# Fitting an antibody to a charged helical site on a DUF190 protein

How does an antibody grip a surface where charged side chains, well solvated by water, outnumber nonpolar ones? This site on a DUF190 domain-containing protein poses that problem: its helices and loops mix glutamate, aspartate, arginine and lysine with a few hydrophobic residues.

Target sequence: MRGFLVIFFTQQSRRHQGKMLGDWIVDLAKEMGLRGATLSTGIEGFGHTGRLHSSHFFEFADQPTEIRMAITEDESDRLFKRLEAEDFSVFFIKTPIEMGSVGKNTNGPHSA

Starting antibody Fv: VH: QITLKESGPTLVKPTQTLTLTCTVSGFSLTDKMVHWIRQPPGKALEWLGVILLNGNAYYNAAFMSRLTITKDNSKNQVVLTMNNMDPVDTATYYCARQSSDFIGLAYWGQGTLVTVSS VL: DIQMTQSPSSLSASVGDRVTITCKASQDIFRFLAWYQQKPGKAPKLLIYDGTNRQTGVPDRFSGSGYGTDFTFTISSLQPEDIATYFCQQNFDLASTFGQGTKLEIK

The predicted pose of the binder on its target:
């Protein structure tokens, strides 16, 4: 099956409507019936602003977070239309993928 | 504490350009988008557009050829410019902002009536 | 663009009556619908957000229900001060749209 890998990059300190922004995005994805979303937390990194984000620094550590989802084109279009209407900005990447299930009694993944 | 107020001319001649200013207080334009909505007398509300946090604007497709929305964060001002005004553009013009806690236009200016006539 | 069809366009009812106004979206907007009250010469006032939640200070007689494409606004017991025009708004997209409004009058 064709679709997109979408990854949002943010930090634990980012808040929206009383939630951590990453949690807010996951909650929205769940409400919209998307296939699934994974929130993960890194130990250290930096983003497009060049600021270092690390839980190892002695001051208010701000762990990098990622929200990853594998979704169809229609799901992606609806998700991004919804996100564009929010009072925040979040960095993302979006790449075409092939996705599917493999194992017993499956047709197997197949396409290029 | 949060306020929005529309100001500008109340009378415009056909073909002229309308410029309206929304002056905001109690929040920063780097944190919140500001919407423009109009209402012809006795008619429905029409969403015109919004100024985004980054300074780009997004417009109602029906108006995008003659509508420009800009802002100056340091002056707390959002400016609507609409070219080639016509008598059908006679309306009360509002600026408005969403709540911080939910999606919905919780804060509105009082509106300014703009009449387009010879 | 997402179209909002609001009905009825006008409504007359007696004090104490239950009043119902509906909005239908041209596509799934999930919970992202708001209801506004507008009195003559005034800016709209937000009453209901996310389809069902009352804004702070809004009396209990006002309620919203629905999800997806079909939404209902209800005044459980009409009061004289409820004379106004009521609008729904989809706010799923940035390019927001309003219903055409319902003028509510007291008999």
């Amino acid at each position: 099956m064709r679709g997109f890998l979408v990854i949002f990059f943010t930090q634990q300190s980012r808040r929206h409507q009383g939630k951590m922004l990453g949690d807010w995005i996951v909650d929205l994805a769940k409400e919209m019936g998307l296939r699934g979303a994974t929130l993960s937390t890194g130990i250290e990194g930096f983003g497009h602003t060049g600021r270092l984000h690390s839980s190892h620094f002695f001051e208010f550590a701000d762990q990098p977070t990622e929200i990853r989802m594998a979704i169809t084109e229609d799901e992606s279009d609806r998700l991004f239309k919804r996100l564009e209407a929010e009072d925040f900005s979040v960095f993302f990447i979006k790449t075409p993928i092939e996705m599917g299930s493999v194992g017993k009694n499956t047709n197997g993944p197949h396409s290029a | 504490q949060i306020t929005l107020k529309e100001s500008g001319p109340t009378l415009v001649k056909p073909t002229q350009t309308l410029t309206l200013t929304c002056t905001v207080s109690g929040f920063s334009l780097t944190d919140k988008m500001v919407h423009w909505i109009r209402q012809p007398p006795g008619k429905a509300l029409e969403w015109l557009g919004v100024i985004l946090l980054n300074g780009n604007a997004y417009y109602n497709a029906a108006f995008m050829s003659r509508l420009t929305i800009t802002k100056d964060n340091s002056k707390n001002q959002v400016v609507l410019t609409m070219n080639n005004m016509d008598p059908v553009d006679t309306a009360t013009y509002y600026c408005a902002r969403q709540s911080s806690d939910f999606i919905g236009l919780a804060y509105w200016g009082q509106g300014t009536l703009v009449t387009v006539s010879s | 663009d997402i179209q909002m069809t609001q009905s009825p366009s006008s409504l007359s009812a007696s004090v104490g009556d239950r009043v119902t106004i509906t909005c239908k979206a041209s596509q799934d907007i999930f919970r992202f619908l708001a209801w506004y009250q507008q009195k003559p010469g005034k800016a709209p006032k937000l009453l209901i957000y996310d389809g069902t939640n009352r804004q702070t200070g809004v009396p209990d007689r006002f309620s919203g229900s629905g999800y997806g494409t079909d939404f209902t606004f209800t005044i459980s017991s009409l009061q004289p001060e409820d004379i106004a025009t009521y609008f729904c708004q989809q706010n799923f997209d940035l390019a927001s749209t309003f219903g055409q409004g319902t003028k509510l009058e007291i008999k």

HC and LC mark the binder's heavy and light chains, each numbered sequentially. All structures and binding outcomes here come from computer models, not measurements. Each mutant is made from the running best, initially the starting Fv, and compared with it.

## The light chain against the helices

Q: LC Phe92, in CDR-L3, rests against target Met32, Arg78 and Arg82 and makes a backbone hydrogen bond with Arg82. In your opinion, does LC p.Phe92Leu push predicted affinity up or down?

A: Down, by a wide margin. The mutant has no reliable modelled pose, so its contacts cannot be read. Leucine is hydrophobic too, but probably cannot replace a broad, flat ring spanning these residues. LC Phe92 stays.

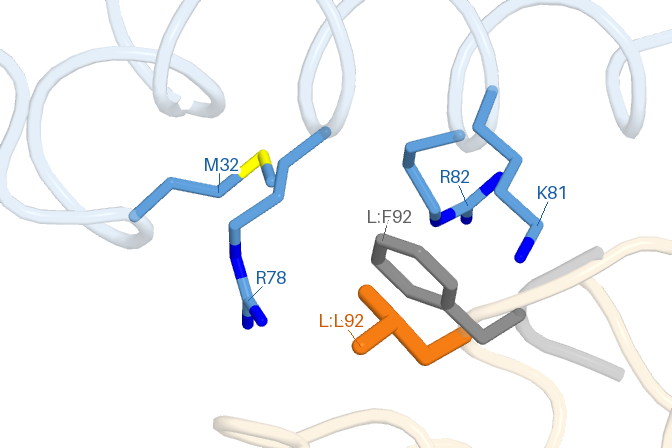
LC p.Phe92Leu, with the old side chain in gray, the new one in orange, and target Met32, Arg78, Lys81 and Arg82 in blue. In every panel, a dashed line is a polar contact in that particular model; the description keeps to bonds found in a majority of the models.

Q: LC Arg31, in CDR-L1, lies against target Glu31 and forms a salt bridge with it. LC p.Arg31Asn: keep or toss?

A: Toss; predicted binding worsens greatly. No dependable arrangement of the complex emerges. Asparagine is short and neutral, so the likely cost is the charge pair with the target's carboxylate.

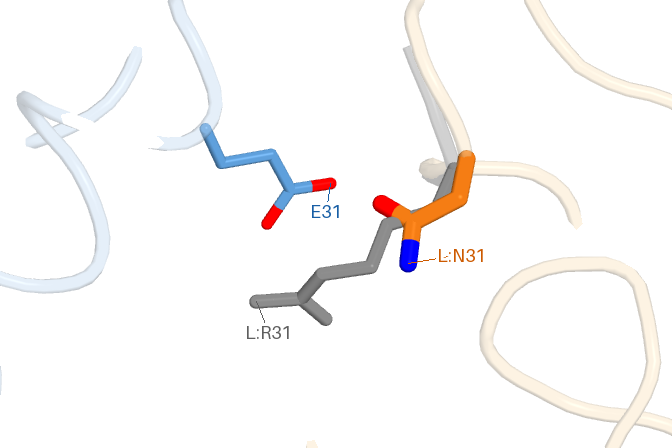
LC p.Arg31Asn beside target Glu31, with the mutant laid onto the earlier design's pose.

Q: LC p.Arg31Tyr replaces the same partner of target Glu31 with a ring bearing a hydroxyl. Does this compromise recognition of the target?

A: Yes, predicted recognition is severely compromised. The binder's placement is uncertain. Tyrosine can donate a hydrogen bond, but that apparently does not stand in for a flexible, positively charged side chain.

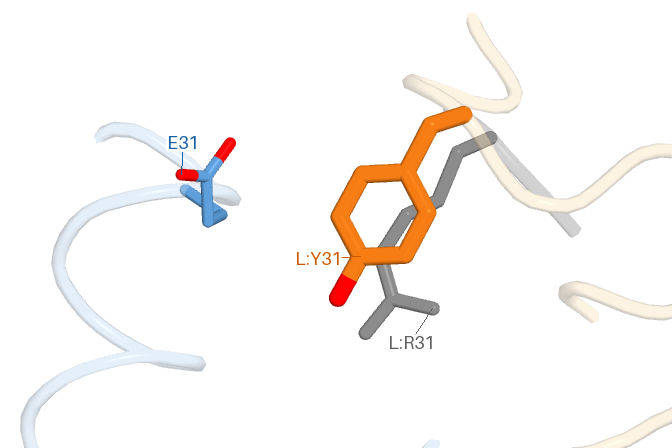
LC p.Arg31Tyr beside target Glu31.

Q: LC p.Arg31Met exchanges the arginine facing target Glu31 for another long, flexible residue. What is the impact on binding strength?

A: Predicted binding strength falls sharply, again without a trustworthy pose. Neutral replacements of quite different shapes all fare badly, which suggests that the charge matters. LC Arg31 stays.

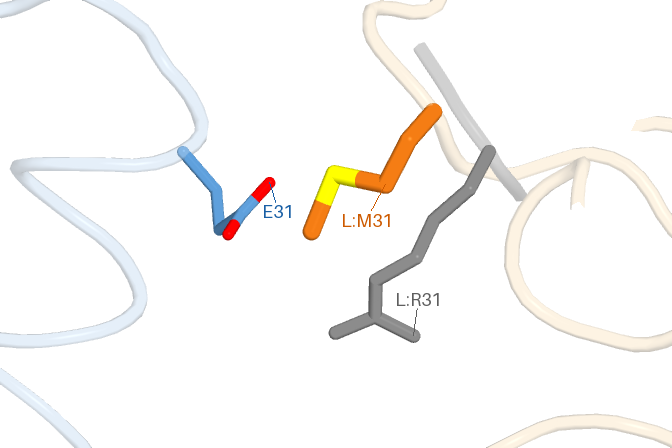
LC p.Arg31Met beside target Glu31.

## Charged side chains near target Asp87 and Lys81

Q: HC Lys32, in CDR-H1, only grazes Asp87 in a target loop. Would you expect HC p.Lys32Arg to move affinity up or down?

A: Neither direction, the prediction suggests. Arginine makes fuller contact with target Asp87, but both residues offer the same charge, and the extra contact may add little. The running best retains lysine.

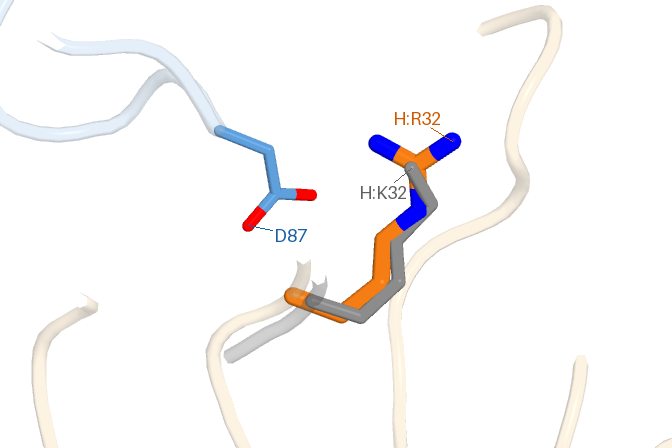
HC p.Lys32Arg beside target Asp87.

Q: LC Asp93, in CDR-L3, makes only glancing contact with target Lys81 and Ala85. For binding, is LC p.Asp93Glu one to keep or toss?

A: Keep; predicted binding improves. Glutamate settles against target Lys81. Its extra methylene plausibly brings the negative charge nearer the lysine, although no salt bridge is modelled. This mutant becomes the running best.

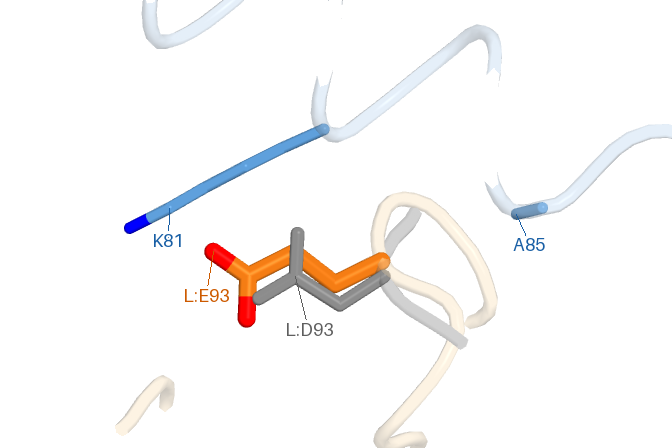
LC p.Asp93Glu with target Lys81 and Ala85.

## Around target Arg82 and Asp87

Q: LC Phe32, in CDR-L1, sits against target Leu28 and Arg82. Does LC p.Phe32Gln compromise recognition?

A: Yes, predicted recognition suffers badly, and the complex cannot be placed with confidence. A phenyl ring suits both a leucine and the long side chain of an arginine; a flexible, polar amide probably covers them poorly. The substitution is dropped.

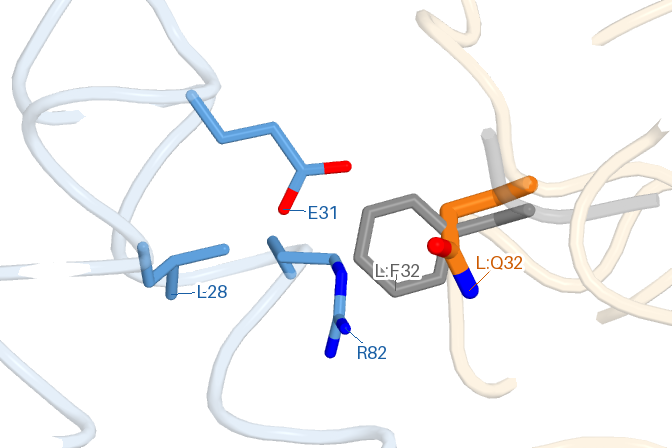
LC p.Phe32Gln with target Leu28, Glu31 and Arg82.

Q: LC Phe92 still contacts target Met32, Arg78 and Arg82, with its backbone hydrogen bond to Arg82. How does LC p.Phe92Leu affect binding strength now that LC Glu93 is next door?

A: Computed binding strength decreases steeply. As before, there is no reliable pose. The neighbouring glutamate evidently does not compensate for losing the ring, so LC Phe92 remains.

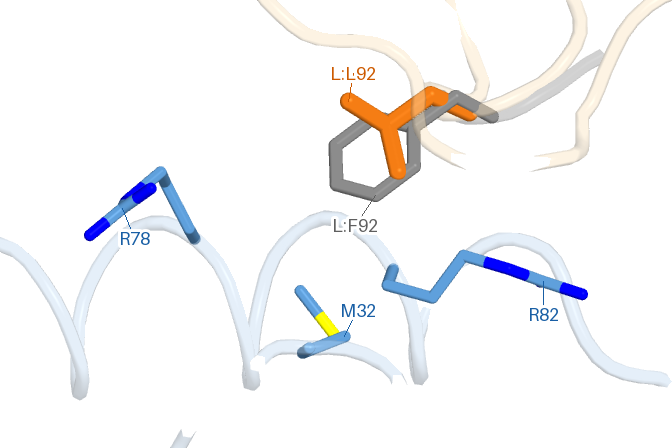
LC p.Phe92Leu with target Met32, Arg78 and Arg82.

Q: HC Lys32 still just brushes target Asp87. What is your view: does HC p.Lys32Val send affinity up or down?

A: Far down, in the prediction. Valine also brushes target Asp87, while elsewhere LC Asn91 loses its backbone hydrogen bond with target Arg82. The local contacts do not explain so large a drop. Since arginine is tolerated, losing the positive charge or adding a branch near the backbone may shift how the Fv sits. Lysine stays.

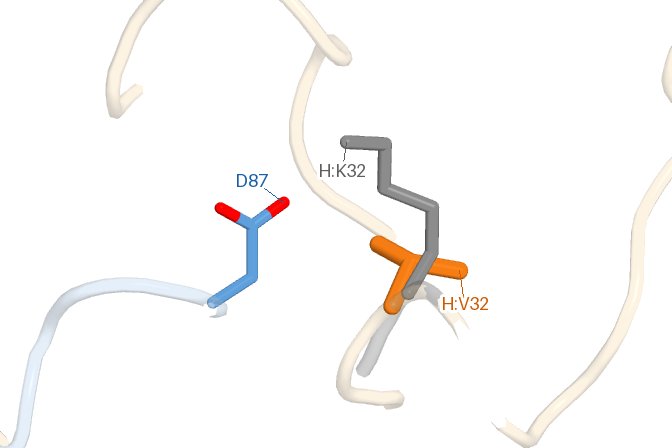
HC p.Lys32Val beside target Asp87.

Q: LC p.Phe92Gln puts an amide in place of the ring that spans target Met32, Arg78 and Arg82. Keep or toss?

A: Toss; predicted binding worsens, though less drastically than with leucine. Glutamine still leans on target Arg82, but loses the backbone hydrogen bond and the packing with target Met32 and Arg78. LC Leu94 gains contact with target Glu84. Because polar glutamine does less harm than leucine, the ring's advantage seems to involve shape and reach as well as hydrophobicity.

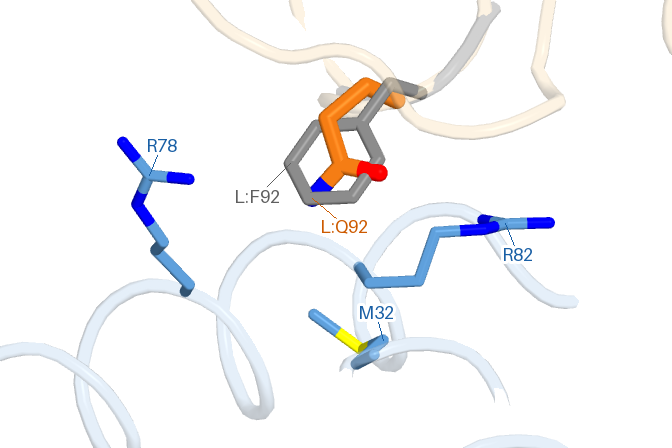
LC p.Phe92Gln with target Met32, Arg78 and Arg82.

Q: LC p.Phe32Glu places an acid where the ring meets target Leu28 and Arg82. Is recognition compromised?

A: Yes, heavily, according to the prediction. No credible pose results. Glutamate could in principle pair with the arginine, but a charge beside the target's leucine probably costs too much in lost hydration and packing. The running best is unchanged.

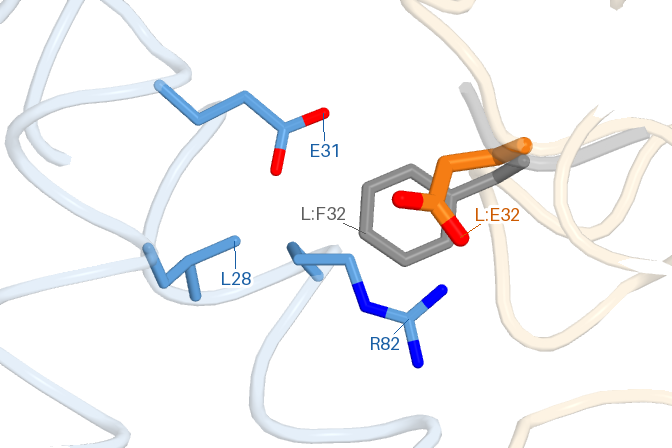
LC p.Phe32Glu, laid onto the earlier design's pose, with target Leu28, Glu31 and Arg82.

Q: LC p.Phe32Met offers target Leu28 and Arg82 a flexible nonpolar chain instead of that ring. Can you identify the impact on binding strength?

A: Predicted binding strength decreases greatly, and the binding geometry is unresolved. With polar, acidic and nonpolar replacements all faring poorly, the rigid aromatic face is probably what counts. LC Phe32 stays.

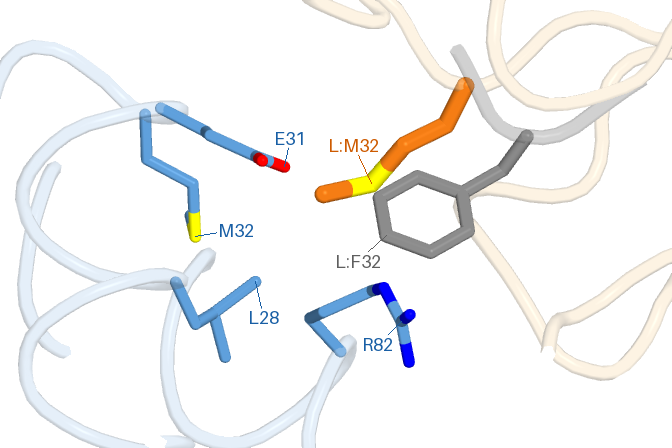
LC p.Phe32Met with target Leu28, Glu31, Met32 and Arg82.

## CDR-L3 near target Ala85

Q: In the running best, LC Leu94 rests on target Ala85, at the end of a helix. Do you think LC p.Leu94Ile pushes affinity up or down?

A: Neither, it seems; predicted affinity is about the same. Isoleucine also rests on target Ala85, whose small methyl group presumably accepts either isomer. Leucine is retained.

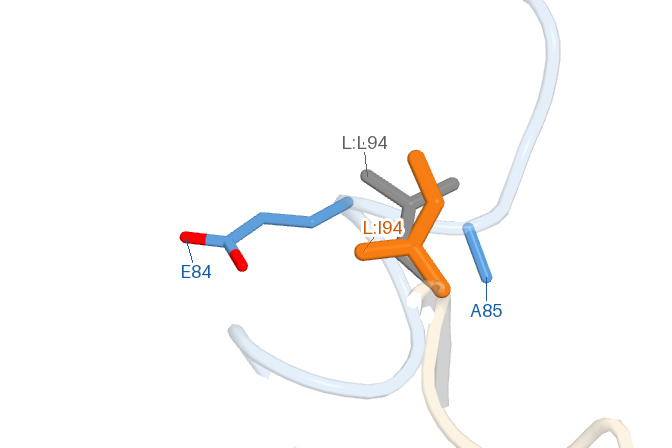
LC p.Leu94Ile with target Glu84 and Ala85.

Q: LC Ser96 has no consistent contact with the target. LC p.Ser96Phe: keep or toss, as far as binding goes?

A: Keep; modelled binding improves. The ring reaches target Ala85. Elsewhere, HC Met33 gains contact with target Ala85, HC Leu53 with target Phe88, and LC Leu94 with target Glu84. The larger side chain may fill spare space and help both chains seat more closely. LC Phe96 joins LC Glu93 in the running best.

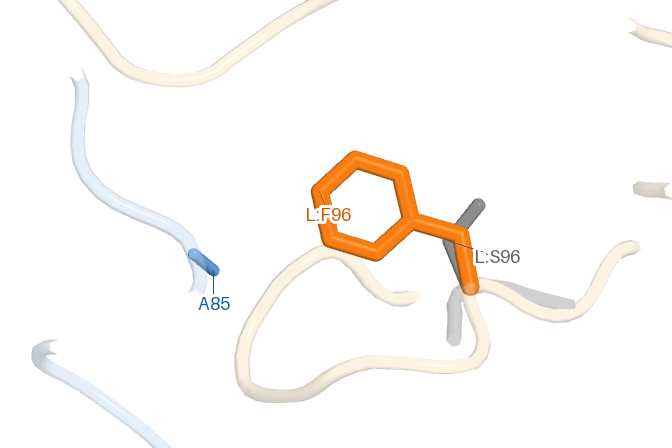
LC p.Ser96Phe beside target Ala85.

## CDR-H3 and CDR-L3 beside target Arg82

Q: HC Ile103, in CDR-H3, now lies against target Arg82 and Glu86. Does HC p.Ile103Pro compromise recognition of the target?

A: No, predicted recognition improves. Proline gives up that packing and only skims target Gln17, so the contacts do not explain the gain. One possibility is that its restricted backbone holds the loop in a favorable shape. The substitution is carried forward into the running best.

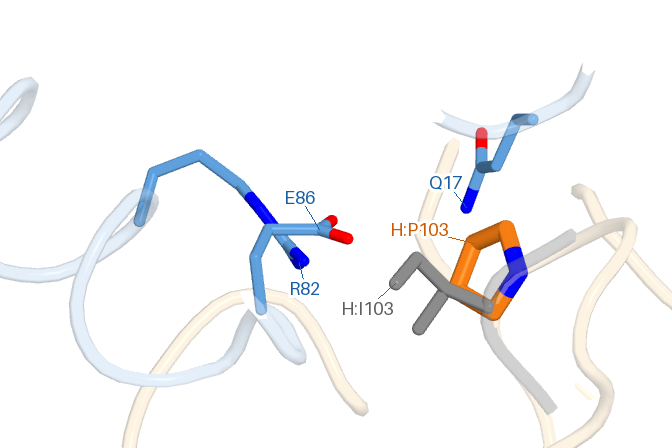
HC p.Ile103Pro with target Gln17, Arg82 and Glu86.

Q: LC Asn91, in CDR-L3, makes a backbone hydrogen bond with target Arg82. What does LC p.Asn91Asp do to binding strength?

A: Predicted binding strength drops a long way. Aspartate loses the hydrogen bond and scarcely meets target Arg82 and Ala85. Other contacts of the running best go too: the packing of HC Lys32 on target Asp87 and HC Met33 on target Ala85, and a hydrogen bond from framework residue LC Tyr67 to target Glu31. A carboxylate that sheds water without finding a well-placed partner may unsettle the wider interface. LC Asn91 stays.

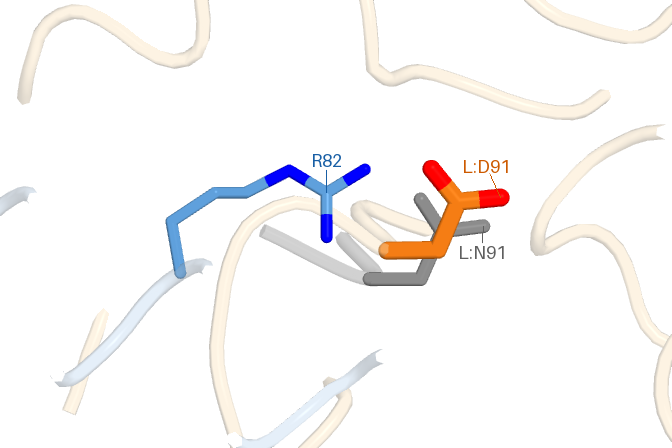
LC p.Asn91Asp beside target Arg82.

## The whole interface

The best design overall combines LC p.Asp93Glu/p.Ser96Phe with HC p.Ile103Pro. It is predicted to bind far better than the starting Fv, and its interface is modelled with confidence.

Final sequence: VH: QITLKESGPTLVKPTQTLTLTCTVSGFSLTDKMVHWIRQPPGKALEWLGVILLNGNAYYNAAFMSRLTITKDNSKNQVVLTMNNMDPVDTATYYCARQSSDFPGLAYWGQGTLVTVSS VL: DIQMTQSPSSLSASVGDRVTITCKASQDIFRFLAWYQQKPGKAPKLLIYDGTNRQTGVPDRFSGSGYGTDFTFTISSLQPEDIATYFCQQNFELAFTFGQGTKLEIK

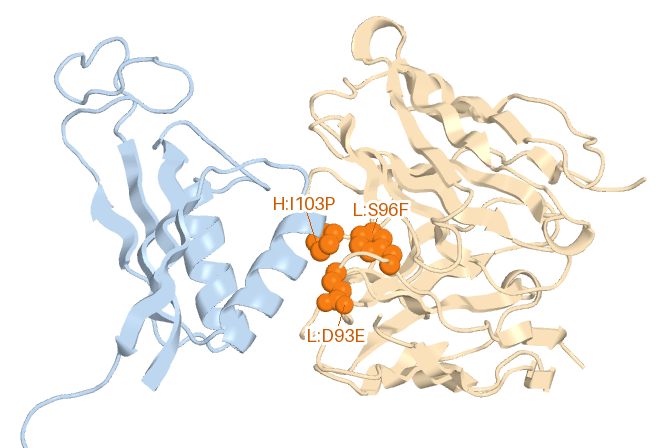
The whole final complex, with the target in pale blue, the binder in pale orange, and the side chains that differ from the start as orange spheres.

## What this target wants from a binder

On the helices, the predictions favor aromatic rings at LC 32 and LC 92. Both phenylalanines meet target Arg82, and between them they also cover target Leu28, Met32 and Arg78. Arginine is favored at LC 31, paired with target Glu31, and neutral asparagine at LC 91, with its backbone hydrogen bond to target Arg82. At LC 93, the longer acid, glutamate, is preferred opposite target Lys81.

Near the helix end and the following loop, the predictions favor nonpolar cover for target Ala85: phenylalanine at LC 96, and leucine or isoleucine at LC 94. They also favor lysine or arginine at HC 32, near target Asp87, and proline over isoleucine at HC 103. HC Met33, HC Leu53, LC Asp28, LC Phe30 and LC Tyr67 supply further modelled contacts, but their preferences are untested.

The predictions argue against removing the ring at LC 32 or LC 92, even for another hydrophobic residue, against neutral replacements at LC 31, and against valine at HC 32. They also disfavor an acid at LC 32 or LC 91, however inviting the nearby target arginine looks.